User: An aspartate stands out at this site, wedged between a valine and a phenylalanine on a strand of a Kazal-type serine protease inhibitor domain protein from Alphaproteobacteria.

The target is: MKRRYAFSGPFLAMGLAFAGIPATSHAQAVKSNETIKTEYQYAAKVVCSLRFPHQDGTLAKGVYRTIVNIHNPTKKKFTIAAKVALSTEFGSASGPFSITPFRKAELQADGATELNCFDIAGYFCPINGVCVDFAFLEGFVVIKSPEPLDVVGVYSARHSDGEVETMDVDAVPQRQISEEVVLTAPEPKSEIKRHMEYPAKGSPASDGKEQPK

The starting 94-residue minibinder is: MVKKGEKMNLNGAIQLAAELAAKIAKREKAEEVQILLVSKKGRPPIISAPGEGKKIEVTEEDREVLREIARDIRVYVGDKEEIEAKYEKVLEEL

Folding the sequences together gives this model.
Amino acid sequence: MKRRYAFSGPFLAMGLAFAGIPATSHAQAVKSNETIKTEYQYAAKVVCSLRFPHQDGTLAKGVYRTIVNIHNPTKKKFTIAAKVALSTEFGSASGPFSITPFRKAELQADGATELNCFDIAGYFCPINGVCVDFAFLEGFVVIKSPEPLDVVGVYSARHSDGEVETMDVDAVPQRQISEEVVLTAPEPKSEIKRHMEYPAKGSPASDGKEQPK
Amino acid sequence: MVKKGEKMNLNGAIQLAAELAAKIAKREKAEEVQILLVSKKGRPPIISAPGEGKKIEVTEEDREVLREIARDIRVYVGDKEEIEAKYEKVLEEL
């Protein structure tokens, strides 16, 4: 595991998440409220032979399959999101066919769902009207959730002699990302917004105040 | 040309091929445009952009993109039938 960094690194979340950079100046507004928002993340390894046995020499020749199982152990229904991030050649640029958009799914209380190799392949169709049909996928399913989940990877490999050689089941580590949310104070009703409704606000007539010219 | 001489990796080729397929399909309202990329790593993806059933036309501008990809990665463009046939042949070589 190369935690070094990639990511679970707290670095990313920290200051940058608050790109609300003006926090200091708005802190002067005396109306800041700090709220800790916690998000749970999981990165499940996936190895998928989608078109016949894997043969390129980087792994043993055979058929590899992954199923990512996801269970909501809570008593609440909520929505999770998942995406696929491929392990591309070292140093290559990323793009939408190496890191997909997130897709959402609702999990019932105590409900469970799965993402198997074909579900994972489906994340690459469509993206911006284009589909990519990979012969072999290797990378991660990245899951984020507002509540803790049980996430498990199930892995099998079948060699060219046709026998299932292994089936492994691994728990996927949880990462907690806590972000300090600095609320920019809504204008205090009494002081700043008194005339907001003025207007006619939506009205361009207002005059143009776009003169920031 | 930035990066003259830099080797095109498969991920970069996939991104370029996806952009090209979408451009061709939108411009020509072609039948499904497919691009097959074949690298030495034996991971020949097929990139597909759906179209509206007209004949595929490849311009000289499109060929320039294909030539840039082709420096390091074999590339084939065609309709579904042509690409499926080529794909099967490529798999026999791997």
């Amino acid at each position: 595991m190369k935690r070094r960094y990639a990511f679970s690194g707290p670095f990313l979340a920290m200051g940058l998440a608050f790109a609300g950079i003006p926090a200091t100046s708005h802190a002067q507004a005396v109306k800041s409220n700090e709220t800790i928002k916690t998000e749970y993340q999981y990165a499940a390894k996936v190895v998928c032979s989608l078109r016949f046995p894997h043969q390129d020499g980087t792994l043993a020749k055979g058929v590899y399959r992954t199923i990512v199982n996801i269970h909501n152990p809570t008593k609440k229904k909520f929505t999770i999101a998942a995406k696929v991030a491929l392990s591309t050649e070292f140093g290559s640029a990323s793009g939408p066919f190496s890191i997909t958009p997130f897709r959402k799914a609702e999990l019932q209380a105590d409900g469970a769902t799965e993402l198997n190799c074909f579900d994972i392949a489906g994340y690459f169709c469509p993206i911006n009207g284009v589909c990519v049909d990979f012969a072999f996928l290797e990378g991660f399913v990245v899951i984020k959730s507002p509540e803790p989940l049980d996430v498990v990877g199930v892995y099998s490999a079948r060699h060219s002699d046709g026998e299932v050689e292994t089936m492994d089941v691994d728990a996927v580590p949880q990462r907690q990302i806590s972000e300090e949310v600095v609320l920019t104070a809504p204008e205090p009703k009494s002081e700043i917004k008194r005339h907001m409704e003025y207007p006619a606000k939506g009205s361009p007539a207002s005059d143009g105040k776009e003169q920031p010219k | 040309m930035v990066k003259k001489g830099e080797k095109m990796n498969l991920n970069g080729a996939i991104q370029l091929a996806a952009e090209l397929a979408a451009k061709i399909a939108k411009r020509e309202k072609a039948e499904e445009v497919q691009i097959l990329l074949v690298s030495k790593k034996g991971r020949p993806p097929i990139i597909s952009a759906p179209g509206e059933g007209k004949k595929i036309e490849v311009t000289e501008e499109d060929r320039e993109v294909l030539r840039e990809i082709a420096r390091d990665i074999r590339v084939y463009v065609g309709d579904k039938e042509e690409i499926e046939a080529k794909y099967e042949k490529v798999l026999e070589e791997l």

How do they meet?

Reply: The binder's second strand pairs with the target's strand at C131 and that aspartate, D133. Its first helix covers the target's F97, V132 and F134, and its third reaches R51. All structures and changes in binding here are predictions, not measurements.

User: Explain what N9→T, N11→W and P45→W together do to binding.

Reply: They are predicted to impair it. In the binder, loop residue N9 grazes the target's E89 and S92, helix residue N11 touches T88 and hydrogen-bonds to the A93 backbone, and strand residue P45 skims V132 through F134. The variant has no reliable placement. The tryptophans may be too bulky, but no substitution can be singled out.

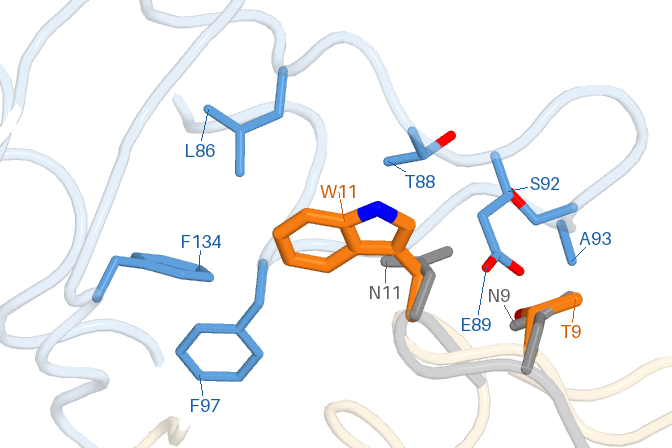
N11→W and N9→T overlaid on the earlier pose near T88, E89, S92 and A93, with old side chains gray, new ones orange and target residues blue. Throughout, dashed lines are the polar contacts of just the one model drawn; the text follows the consensus of the predictions, so the two can differ.

User: If you tried I46→D, what would you anticipate?

Reply: A steep predicted decline. I46, on the binder's second strand, shares a backbone hydrogen bond with the target's D133, and with aspartate no convincing complex forms. Aspartate favors strands less than isoleucine does, and may also repel D133.

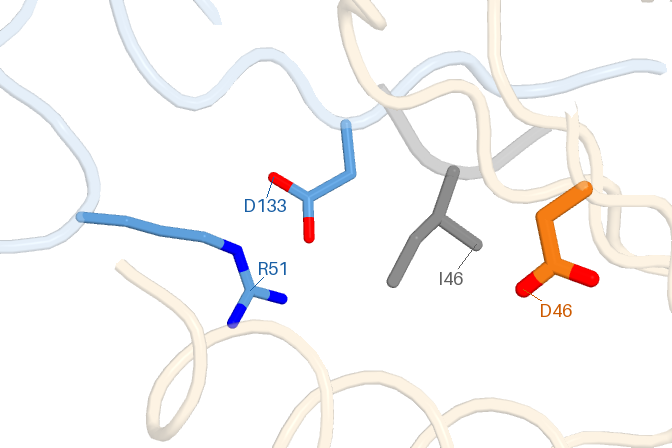
I46→D overlaid on the earlier pose beside the target's R51 and D133.

User: Would ordering I14→E with S48→Y give me a better binder?

Reply: No, a much worse one is expected. The first helix's I14 nestles against the target's F97, V132 and F134, while S48 pairs backbones with C131. The variant finds no dependable fit. Burying a charge in that greasy patch is probably costly, though tyrosine may also disturb the strand pairing.

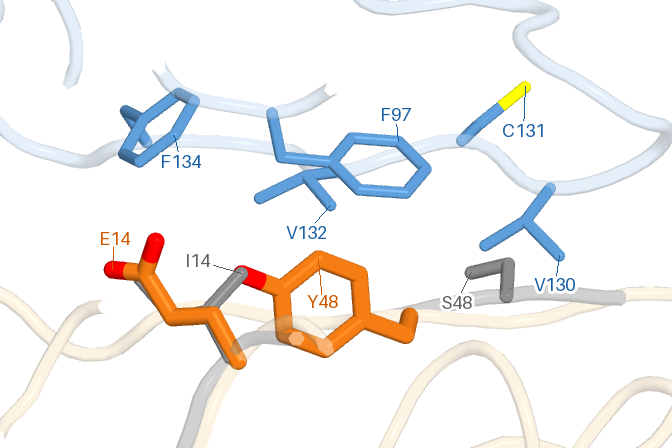
I14→E and S48→Y overlaid on the earlier pose near the target's F97, C131, V132 and F134.

User: Sort P44→I into stronger, weaker or no change.

Reply: Stronger, by prediction, so it becomes the parent sequence for the next substitutions. Either side chain at this strand position only brushes the target's D133 and A135, but the binder resettles. Its A18 reaches V130, its P45 meets F134, and its R43 leaves F136 and gains a salt bridge to E138. Replacing proline plausibly lets the strand lie more regularly.

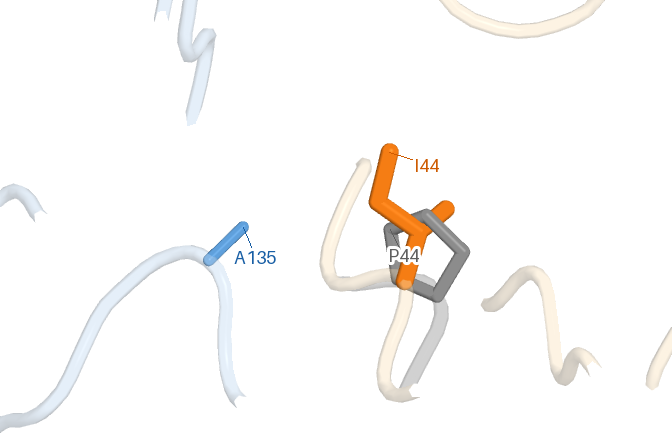
P44→I beside the target's A135.

User: True or false: I47→F would cost some binding.

Reply: True, a great deal is predicted to go. I47, in the binder's pairing strand, rests against the target's V132, and phenylalanine leaves no trustworthy pose. The ring is hydrophobic too, but may not fit the space.

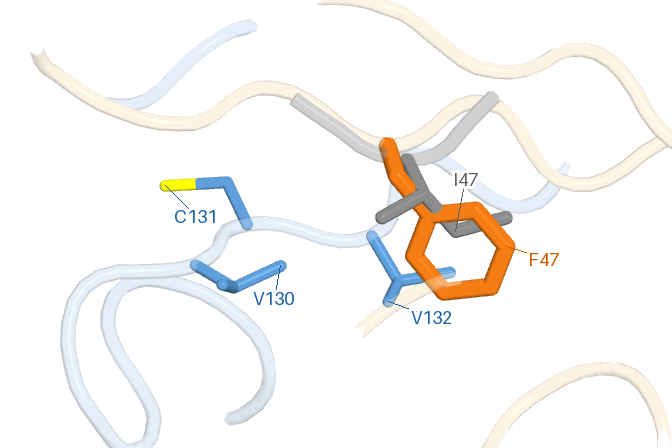
I47→F overlaid on the earlier pose near the target's V130, C131 and V132.

User: What does K80→W do to binding?

Reply: It severely impairs modelled binding. K80, on the binder's third helix, has no lasting target contact in the parent sequence, yet the variant cannot be placed with confidence. The contacts don't explain this.

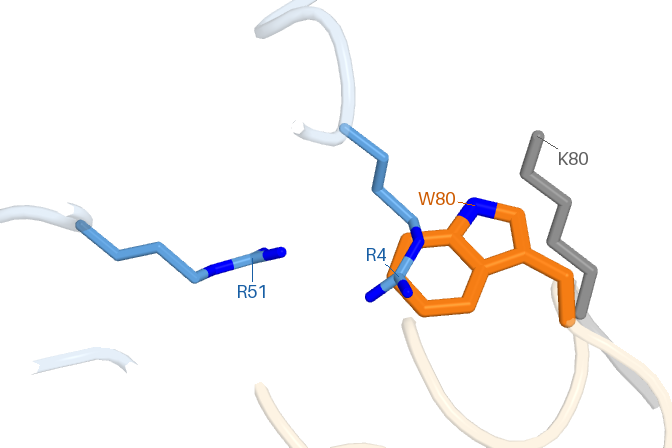
K80→W overlaid on the earlier pose with the target's R4 and R51.

User: What would you anticipate from Y87→D?

Reply: A large drop in predicted binding. The third helix's Y87 lies against the target's R51, and the aspartate variant has no credible docking. An aromatic face apparently serves this arginine better than a short acid, despite the opposite charges.

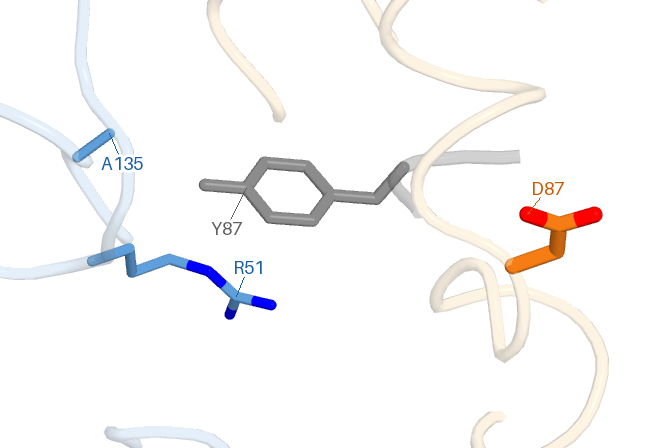
Y87→D overlaid on the earlier pose near the target's R51 and A135.

User: Would P45→H get me a better binder?

Reply: No, a far worse one, as computed. The binder's P45 now touches the target's F134, and histidine gives no well-defined complex. Together with the earlier tryptophan variant, this suggests little room for large rings at this strand position.

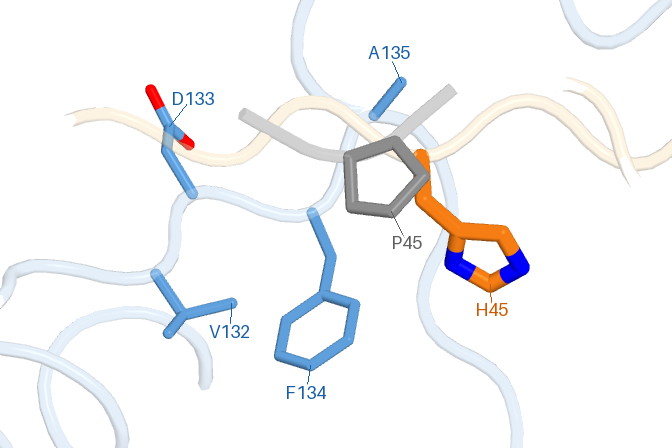
P45→H beside the target's V132, D133, F134 and A135.

User: Where does N11→S fall: stronger, weaker or unchanged?

Reply: Stronger in the prediction, and it joins the parent sequence. Serine in the first helix keeps the hydrogen bond to the target's A93 backbone but gives up T88. As the binder adjusts, its L91 reaches the target's F52. A smaller side chain may allow a better overall seating.

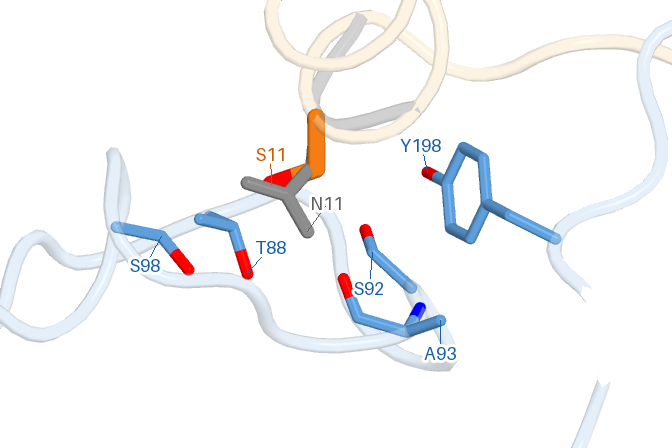
N11→S near the target's T88, S92 and A93, with the old binder overlaid on the new pose.

User: True or false: S39→D with P45→A would lose binding.

Reply: False; the pair gains predicted binding and is kept. Position 39, in the binder's first strand, has no persistent target contact either way, and A45 retains the target's F134. The binder repositions: I44 forms a backbone hydrogen bond with A135, N9 bonds to S92, and I14 engages V132. Meanwhile its S11 releases A93, R43 releases E138, and I47 releases V132. Removing another proline may extend the strand pairing, though neither substitution is tested alone.

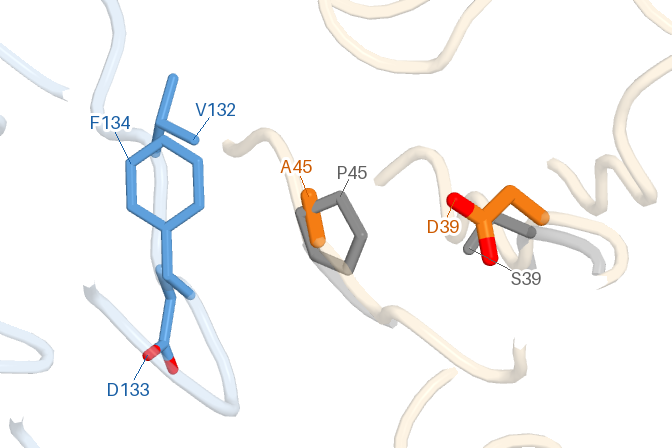
P45→A and S39→D with the target's V132, D133 and F134, the old binder overlaid on the new pose.

User: Explain the effect of E82→K.

Reply: It is predicted to impair binding badly. Neither residue at this spot on the binder's third helix holds onto the target. The binder moves, but the contacts offer no explanation for the loss.

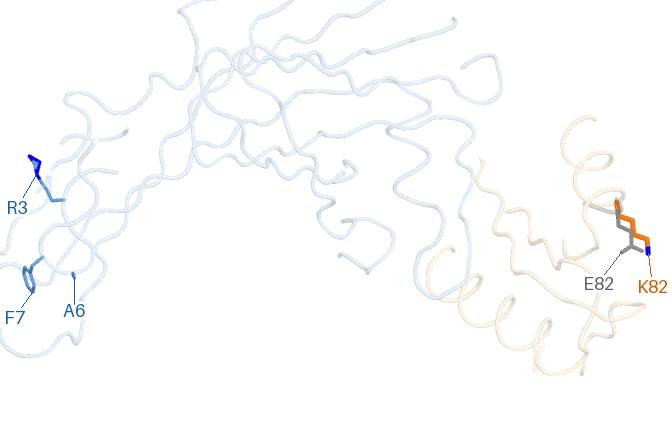
E82→K with the target's R3, A6 and F7.

User: If you tried A30→G, Q34→S and L91→I together, what would you expect?

Reply: A predicted improvement, and all three carry forward. The binder's loop position 30 and first-strand position 34 make no regular target contact before or after. On the third helix, I91 sits against the target's F52, which leucine by now only grazes. The binder's I44 and L94 also close around F52, while Q15 leaves F97 and I47 leaves V130. Covering that ring is a plausible benefit, but the credit cannot be divided.

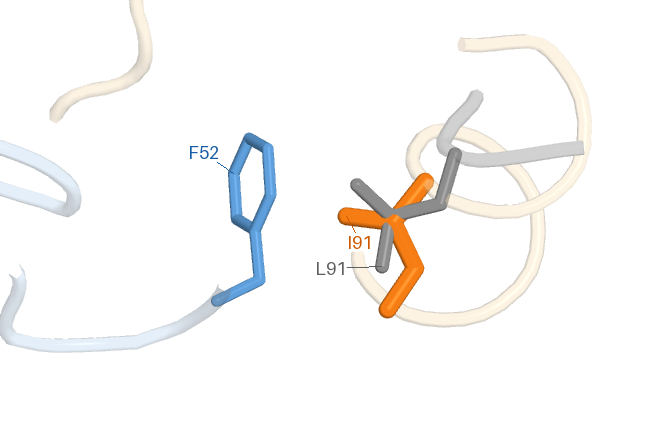
L91→I beside the target's F52.

User: Would ordering R43→W, I46→R and I91→V give me a better binder?

Reply: No, the prediction is far worse. On the binder's second strand, W43 trades a salt bridge with the target's E89 for contact with H54 and F136 and a hydrogen bond to D56. R46 keeps the backbone bond and adds a salt bridge to D133, but brings positive charge near the target's R51. The binder's V91 still touches F52, and A45 meets F134. Repulsion or the lost salt bridge could outweigh these additions.

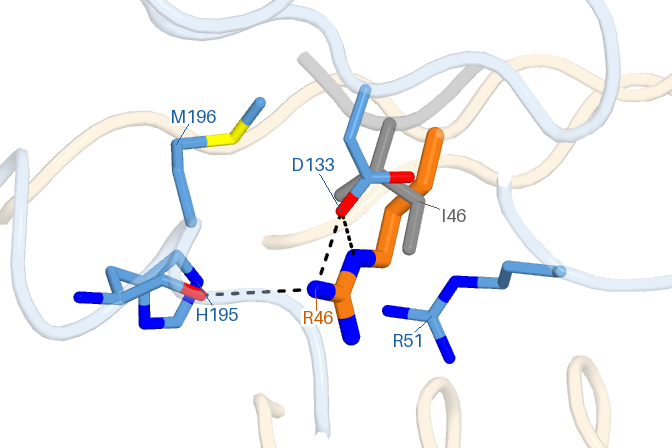
I46→R near the target's R51 and D133.

User: Sort S11→N with E84→D into stronger, weaker or no change.

Reply: Weaker, as modelled. Asparagine keeps the T88 contact that serine has by now acquired, and restores the bond to the target's A93. On the third helix, however, D84 loses glutamate's salt bridge to the target's R51, and the binder's I44 and L94 slip off F52. Aspartate may be too short, although the earlier preference for serine means both substitutions could contribute.

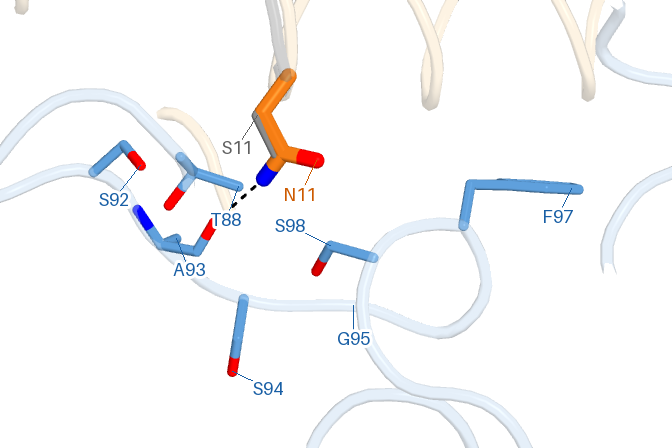
S11→N near the target's T88, S92 and A93, with the old binder overlaid on the new pose.

User: True or false: I46→Y would cost some binding.

Reply: True, predicted binding falls. Tyrosine preserves the backbone bond and leans on the target's D133, and the binder's I47 regains V132. But in the altered pose, its P50 loses I192 and its E84 loses R51. Compact, branched isoleucine seems to hold this strand in a better position.

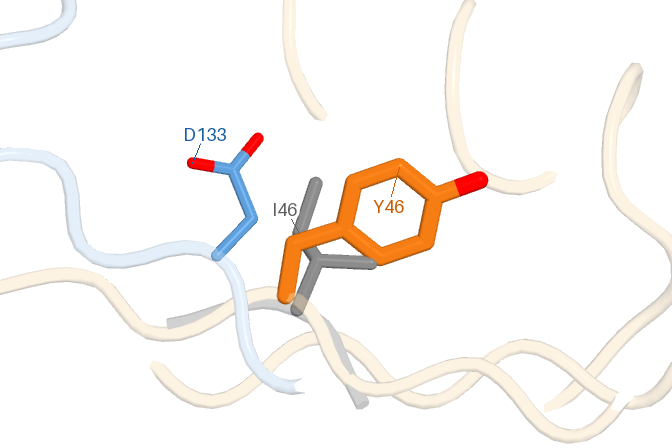
I46→Y beside the target's D133, with the old binder overlaid on the new pose.

User: What do E32→N and E84→D do together?

Reply: They impair predicted binding. The binder's loop residue E32 touches the target's I192, whereas N32 does not, and D84 hardly reaches R51, forfeiting the salt bridge. Its P50 also leaves I192, and L94 leaves F52. Both shorter side chains seem to lack reach, but their effects are not separated.

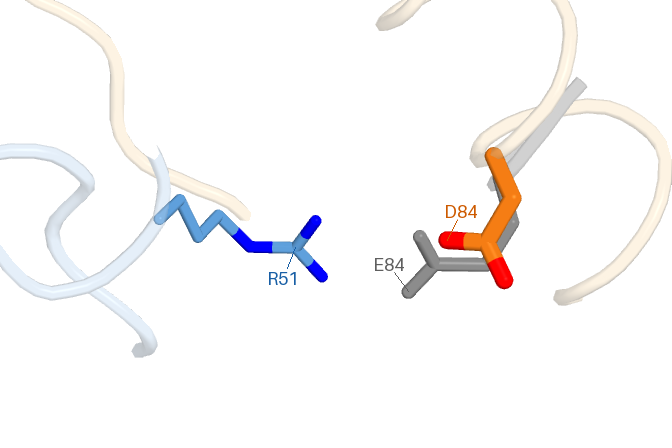
E84→D beside the target's R51.

User: Which design comes out best?

Reply: The one carrying N11→S, A30→G, Q34→S, S39→D, P44→I, P45→A and L91→I. It has a confidently modelled interface and is predicted to bind far better than the start.

Its sequence is: MVKKGEKMNLSGAIQLAAELAAKIAKREKGEEVSILLVDKKGRIAIISAPGEGKKIEVTEEDREVLREIARDIRVYVGDKEEIEAKYEKVIEEL

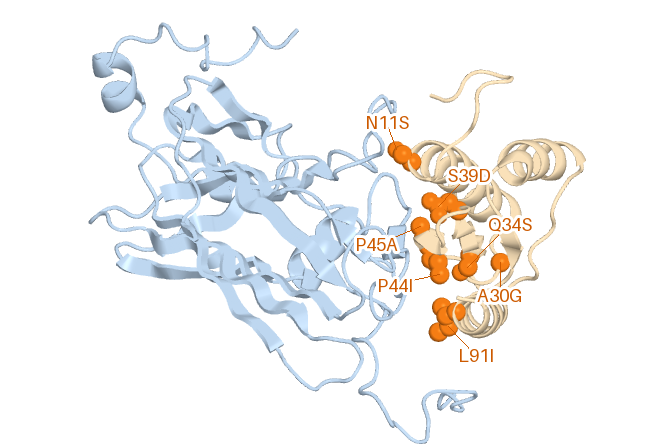
The final complex, with the target pale blue, the binder pale orange and side chains that differ from the start as orange spheres.

User: What does this target want from a binder?

Reply: The predictions favor a strand whose positions 44, 46 and 48 pair backbones with the target's A135, D133 and C131. Isoleucine suits 44, 46 and 47, and small alanine fits at 45.

They also favor hydrophobic cover on either side. The binder's I14 and A18 lie over the target's F97, with I14 extending to V132 and F134, while its I44, Y87, I91 and L94 surround F52. The target's R51 is best met by an aromatic ring at 87 and a full-length glutamate at 84. At the rim, the preferred design has small S11 against the target's T88, R43 paired with E89, and E32 and P50 against I192.

The predictions argue against proline at 44, large rings at 45 through 47, an acid at 46 or 87, and probably charge at 14 or a shortened side chain at 84. Tryptophan at 80 and lysine at 82 are also disfavored, so a position without evident target contacts is not necessarily free to change.